The target is the protein with UniProt accession Q9ZU90.

Target sequence: MKTELEEEEEEEWRSVHEVLLIVLPYLHSLFELLSMIRVSRSLRDAIRDETALWTKLVIEPPLSSRLTDDILSEFSSKSAGKLKTLILRQCLMVTNKGLRRVVDANPLITKIIVPGCSGLTPEGIMECVESLSKNNHKLETLHINGVNGFTKQHLSALYTYLSSEGTIDLEVCPKCDEVRMIPSCSRESCNQKQRKCRGCWLCIPRCAECAVCLVGSDTESQEAACGNDDVLCLECWLVLPKCRFCNKPYCTNHSSRRHEIAITDAASRPSFECEACYYRAGTNPYEVDYQI

Starting minibinder: TDQERINDYMQEANELQDEGNYELAVLMFFLAIFISREHNDKTMVAQIYNRLATLFSQMGNHELAIWWYLFALDVATELGDQETIQDVRDELERIKSQHE

The two are predicted to dock like this:
Amino acid sequence: MKTELEEEEEEEWRSVHEVLLIVLPYLHSLFELLSMIRVSRSLRDAIRDETALWTKLVIEPPLSSRLTDDILSEFSSKSAGKLKTLILRQCLMVTNKGLRRVVDANPLITKIIVPGCSGLTPEGIMECVESLSKNNHKLETLHINGVNGFTKQHLSALYTYLSSEGTIDLEVCPKCDEVRMIPSCSRESCNQKQRKCRGCWLCIPRCAECAVCLVGSDTESQEAACGNDDVLCLECWLVLPKCRFCNKPYCTNHSSRRHEIAITDAASRPSFECEACYYRAGTNPYEVDYQI
Amino acid sequence: TDQERINDYMQEANELQDEGNYELAVLMFFLAIFISREHNDKTMVAQIYNRLATLFSQMGNHELAIWWYLFALDVATELGDQETIQDVRDELERIKSQHE
């Protein structure tokens, strides 16, 4: 015969199970899954038994900066060979060996999306794609922008391993004849003249935020805080947060470079200092000399 | 409304965390996160990340606490939320000093 306390404990147990069933369909982030596994053995066992949760592995910033080959292998092993989609964004510490281990352990992968993974090479990507092509498997999606050194020969060979409707996010740039990513341009004047603004980031000046071309009347281009001669269209410049000192914004991809300004006045607007303004102030030799 | 649901989940999660019921607290925080992300409520997302970090710190899992604090810091920096940035930095420094 159960006591009131034991009945309350059963009620809480059922509430945990009921809430878990509601949460499970929304668990797509690897880190969310790993966090729940570390809460209790009960959650770990329930999540472990749901191997369908591990068919997609997504790792993005800020987690990307800490992902090594060994950590990647540990995370991918949770799929038990059933991984279908691998998304690694800006995982700079992942090498060809790390990617190959995941691909070899997961022969069902149809989507490889690895933008900004500069530790990878064309040869490493080729080896992974060749490995997946065994047993008549067809890759559907290959996004590899940010991996340097792809040639036309690489691109041609990659297409022999893809399904007939498979996509690669690189193509031959019509301006420089190099294999590059060719951004889409949403500017209305370019929809009918896409050949004029079709070109890679090196050939066509574009807004760093929305990728619209900035050819022709360049009076609409605005300077960004991002450096490397990055510019913005007026529309993006107007809506992006600005450095308090130089009034230049970062694009969204570079927003992590903002230095927050300590604010003790609750009426003050949120603001930041860009790297250029921050380091100029911090390295002023005359200020340092006066304080010393 | 969905904002009321978020607030209710957060209050319940905080109470459960204070009681040491970490299983249900984490699940309530994740319910709040999913609604907050659907509505692009980045302020609430940063607060929930900070709460998750505190929960894992209380459980003694400092590695996960650091990761959730870093997620909170990333969103707070995007928002320019100086109070959250400072709070998170203080907590990260405290954890770091305990493990050096």

All structures and binding outcomes described here are computed, and none is measured.

What happens when the starting binder receives I33M+L70R?

Predicted affinity rises slightly, and this design becomes the reference, the best so far, on which further mutations are made. In binder helix 2, Ile33 has no lasting target contact, whereas the longer Met33 grazes target Glu32. Position 70 in helix 4 makes no stable contact as leucine or arginine. Binder Thr77 gains a hydrogen bond to target Glu260, but neither mutation can be credited alone.

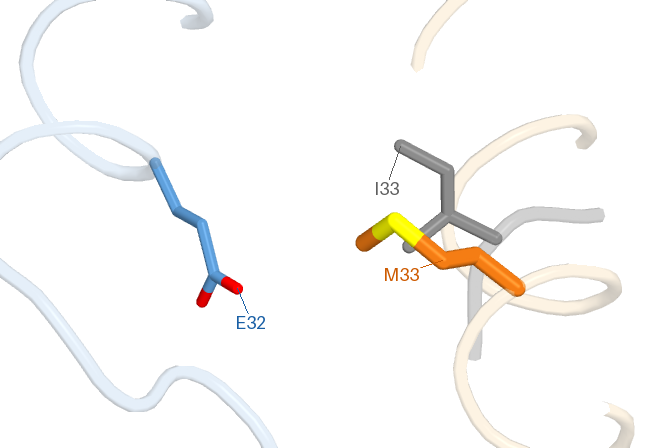
I33M beside target Glu32, with the old side chain in gray, the new one in orange and target residues in blue. Only one of the repeated predictions is pictured each time, with dashes for its possible hydrogen bonds; a bond that most other predictions lack is treated as absent in the text.

How does M33I+N61D compare with this reference?

It performs about the same in silico and is not kept. In a binder loop, Asn61 only brushes target Arg38, while the negatively charged Asp61 forms a salt bridge with it, as does binder Glu63. The light contact at binder position 33 and the Thr77 hydrogen bond to target Glu260 disappear, possibly offsetting the new charge pairs.

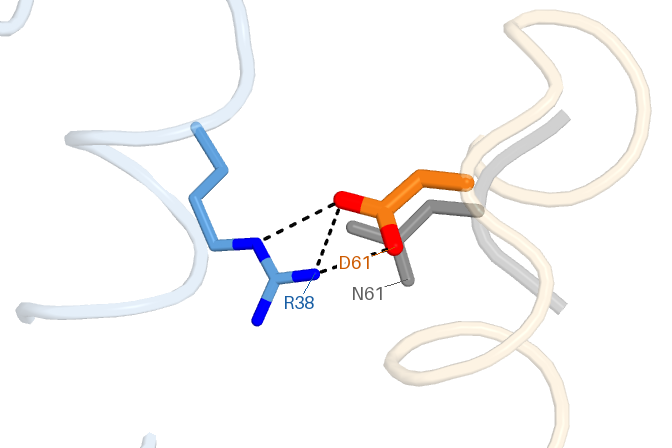
N61D shown with target Arg38.

What does Y22K+W67Q+D74Y do?

Predicted affinity holds roughly steady, so the reference stays. Binder Lys22 rests against target Val39, which Tyr22 only skims. In helix 4, Tyr74 hydrogen-bonds to target Ser255 and the Thr252 backbone, where Asp74 merely grazes target Arg258. However, binder Trp67 covers target Phe31, Pro62 and Arg66, and the smaller Gln67 retains only Phe31. Gains and losses may cancel.

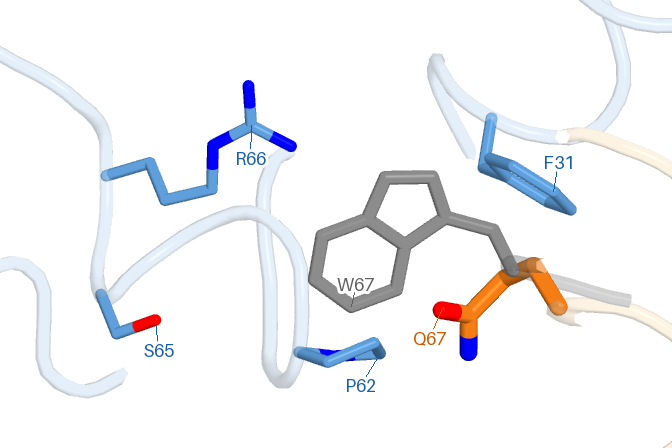
W67Q with target Phe31, Pro62, Ser65 and Arg66.

How does the binder fare with M33I+E78D?

By the model, it is about as likely to bind as before, and the mutations are dropped. Glu78 in binder helix 4 lightly touches target Pro241 and Arg258, and the shorter Asp78 forms a salt bridge with Arg258. Meanwhile, binder Thr77 and Arg89 lose contacts with target Glu260. Again, a design with an added salt bridge shows no net gain.

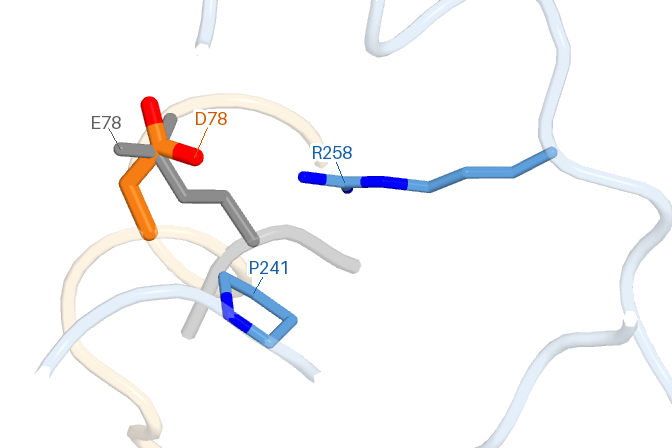
E78D with target Pro241 and Arg258.

What follows from M33I+Q86E?

The design underperforms in silico and is set aside. Neither Gln86 nor Glu86, in binder helix 5, holds a target contact. The lost touch on target Glu32 and the lost hydrogen bond to target Glu260 also occur in the neutral designs containing M33I. That casts suspicion on Q86E, although the contacts do not explain the decline.

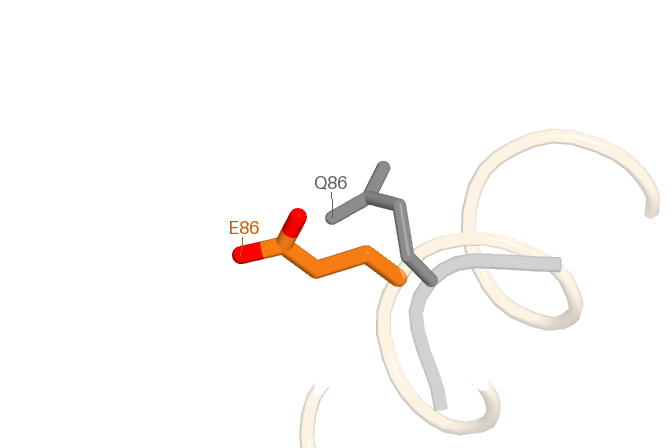
Q86E, with the old binder overlaid on the new pose and no target residue near enough to draw.

What is the effect of L24Q+F34I+F71L?

The modelled interface is about as good as before, leaving the reference in place. Binder Gln24 lies against target Val16 as leucine does, and Leu71 keeps the phenylalanine's contacts with target Phe31 and Pro62. Binder Ile34 retains target Val23 and Tyr26 but loses target Leu27, while binder Arg37 gains a hydrogen bond to target His28. Aliphatic side chains seem able to do much of the work of these two rings.

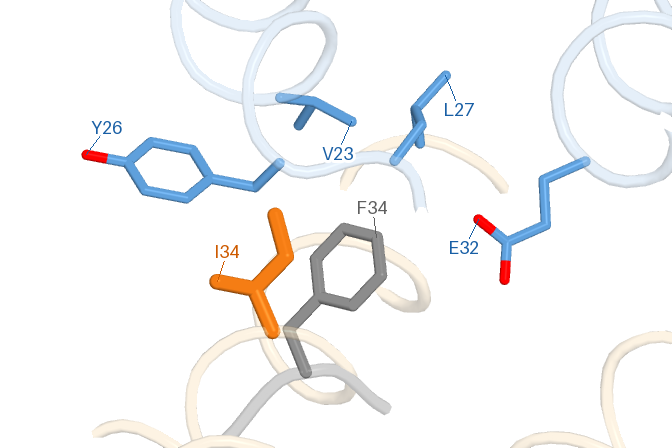
F34I with target Val23, Tyr26, Leu27 and Glu32.

Where does I6A+M10L+L16Y+M33I leave the binder?

It is slightly more likely to bind, by the model, and becomes the reference. Positions 6, 10 and 16 in binder helix 1 have no persistent target contact before or after, and restoring Ile33 removes the touch on target Glu32. An effect on the binder's own packing is conceivable, but the contacts offer no explanation.

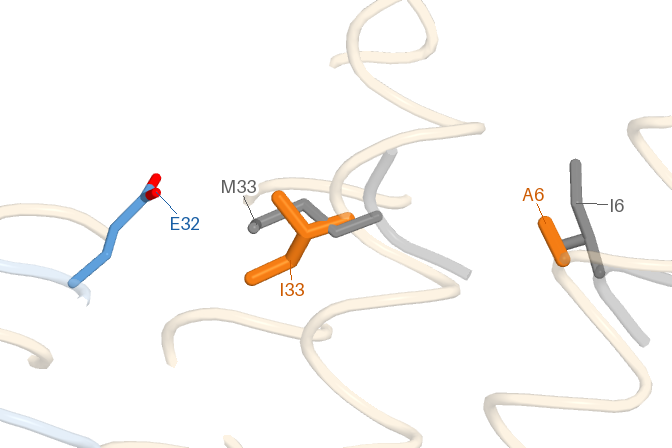
M33I and I6A, with target Glu32.

How does the model respond to W68V+T77Y?

Predicted affinity falls sharply, and both helix 4 mutations are discarded. In the reference, Trp68 lies against target Phe31 and Ser35 and hydrogen-bonds to Ser35, while the Thr77 backbone bonds to target Arg258. The mutant cannot be placed reliably on the target, so its contacts are unknown. Valine lacks tryptophan's broad surface and side-chain hydrogen-bond donor, and tyrosine may crowd position 77. Either or both could be responsible.

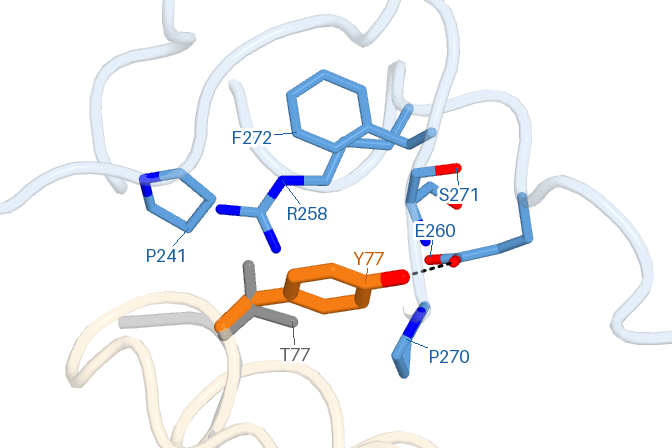
T77Y, with the old binder overlaid on the new pose, among target Pro241, Arg258, Glu260, Pro270, Ser271 and Phe272.

What comes of M59L+N61E+L64F?

The modelled interface improves, making this the new reference. Leu59 in binder helix 3 keeps methionine's contact with target Val39. Where Asn61 only brushes target Arg38, Glu61 both lies along it and forms a salt bridge. In helix 4, Phe64 retains leucine's contacts with target Phe31, Ser35 and Arg38 and adds Leu34. Since the earlier Asp61 design has a salt bridge without a gain, the extra packing may be what matters, though no mutation is isolated.

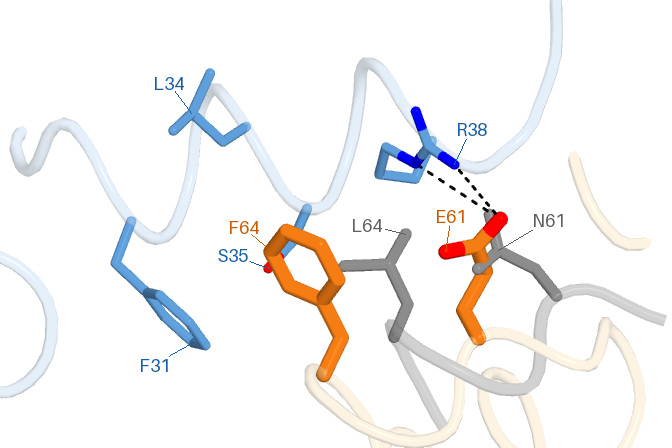
L64F and N61E with target Phe31, Leu34, Ser35 and Arg38.

What does W68Y do on its own?

Predicted affinity is essentially unchanged, and the reference keeps Trp68. Like tryptophan, Tyr68 sits against target Phe31 and Ser35 and hydrogen-bonds to Ser35. This suggests that an aromatic ring bearing a polar group suits the site, a combination that valine cannot offer.

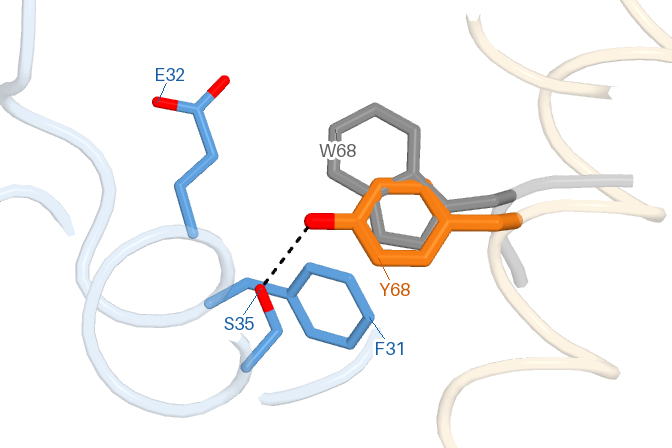
W68Y with target Phe31, Glu32 and Ser35.

How does R5E+Y16L compare?

The design ties roughly with the reference in silico and is not adopted. In binder helix 1, position 5 has no stable target contact with either charge. Tyr16 grazes target Glu11, whereas Leu16 finds a hydrophobic partner in target Trp13. Losses elsewhere, including binder Phe71's contact with target Pro62, may balance this.

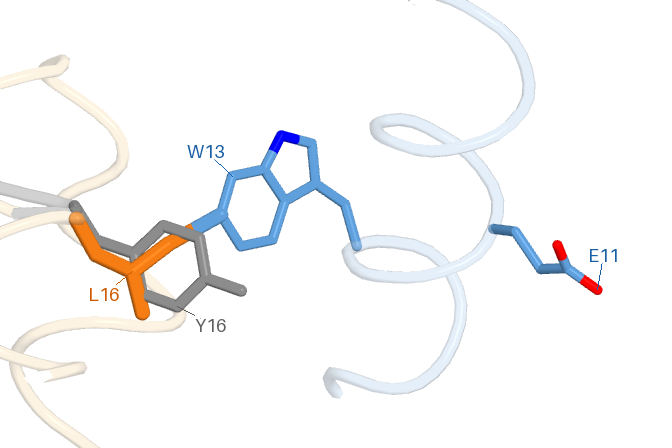
Y16L with target Glu11 and Trp13.

What happens when A6I restores the starting residue?

The binder is about equally likely to bind, by the model, and Ala6 stays. Neither side chain engages the target, although contacts shift around binder helix 2. Alanine here thus looks unnecessary for the earlier small gain, at least in the present background.

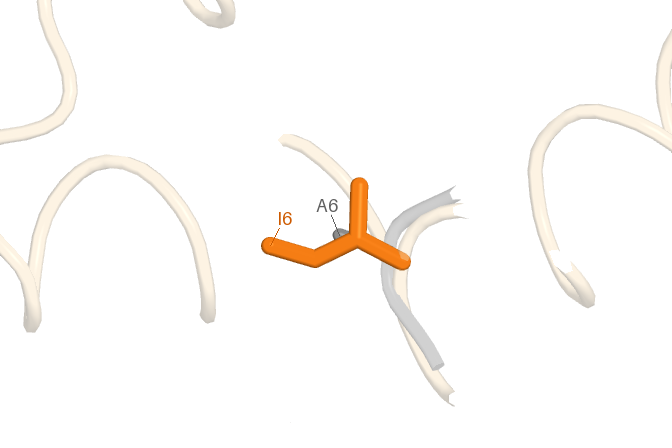
A6I, with no target residue close enough to be shown.

What difference does R70Q make?

Predicted affinity hardly moves, so Arg70 remains. Neither arginine nor glutamine at this helix 4 position contacts the target consistently, which suggests that the binder does not depend on a positive charge here.

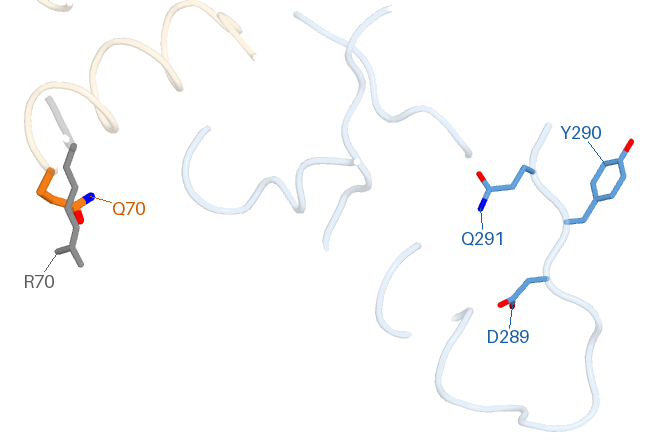
R70Q with target Asp289, Tyr290 and Gln291.

How does I66E+I85F fare?

It slightly outperforms the reference in silico and takes its place. Position 66 in binder helix 4 has no regular target partner in either form. In helix 5, the reference's Ile85 also lacks one, but the larger Phe85 reaches target Glu260 and Pro270, while binder Arg89 stops packing against Glu260. Aromatic rings pack well against proline, making Phe85 a plausible, though unisolated, source of the gain.

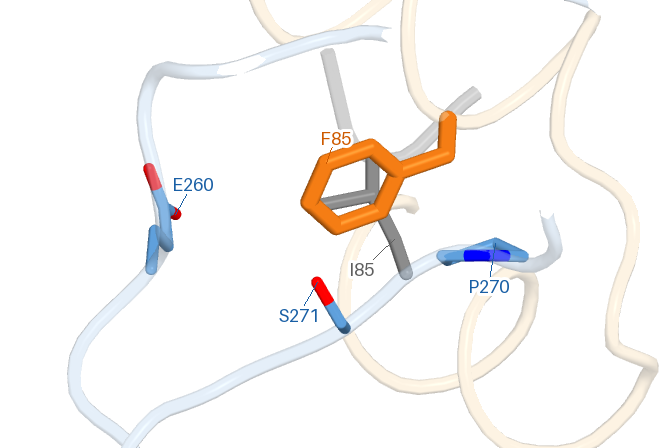
I85F with target Glu260, Pro270 and Ser271.

What results from E63Y+D74I in helix 4?

The modelled interface neither improves nor deteriorates appreciably, and the reference stands. Binder Tyr63 replaces Glu63's salt bridge to target Arg66 with a hydrogen bond, trading one polar link for another. Binder Ile74, like Asp74, only skims target Ser255 and Arg258, which may be why its different chemistry is tolerated.

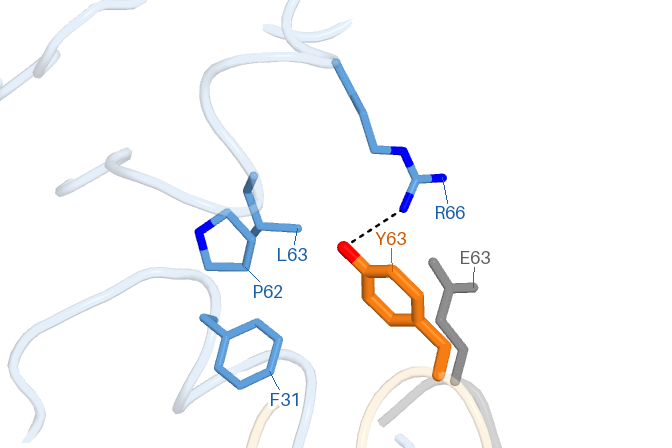
E63Y with target Phe31, Pro62, Leu63 and Arg66.

The best design overall carries I6A+M10L+L16Y+M59L+N61E+L64F+I66E+L70R+I85F. It far outperforms the starting binder in silico, and its interface is predicted with confidence.

Final sequence: TDQERANDYLQEANEYQDEGNYELAVLMFFLAIFISREHNDKTMVAQIYNRLATLFSQLGEHEFAEWWYRFALDVATELGDQETFQDVRDELERIKSQHE

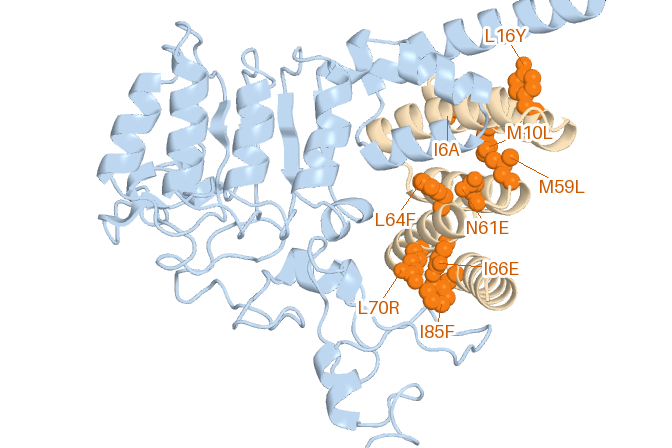
The final complex, with the target in pale blue, the binder in pale orange and side chains that differ from the start as orange spheres.

For this target, the predictions favor a broad hydrophobic face with charged partners at its edges. Binder helix 2 supplies Leu24, Leu27, Met28, Phe30, Leu31 and Phe34 to cover target Val16, Val19, Leu20, Val23, Tyr26 and Met36, while binder Val26, Phe56 and Leu59 gather around target Val39. In helix 4, Phe64, Trp67, Trp68 and Phe71 surround target Phe31. Position 68 does about equally well with tryptophan or tyrosine, both of which hydrogen-bond to target Ser35, and positions 34 and 71 appear to accept aliphatic residues.

The favored designs extend this packing, with binder Phe64 reaching target Leu34, Glu61 lying along target Arg38, and Phe85 meeting target Pro270, though each arrives with other mutations. Binder Arg37 and Glu63 complement target Glu32 and Arg66, but extra salt bridges do not reliably raise predicted affinity. The predictions argue against combining a small residue at binder position 68 with a bulky one at 77 and, more tentatively, against glutamate at position 86.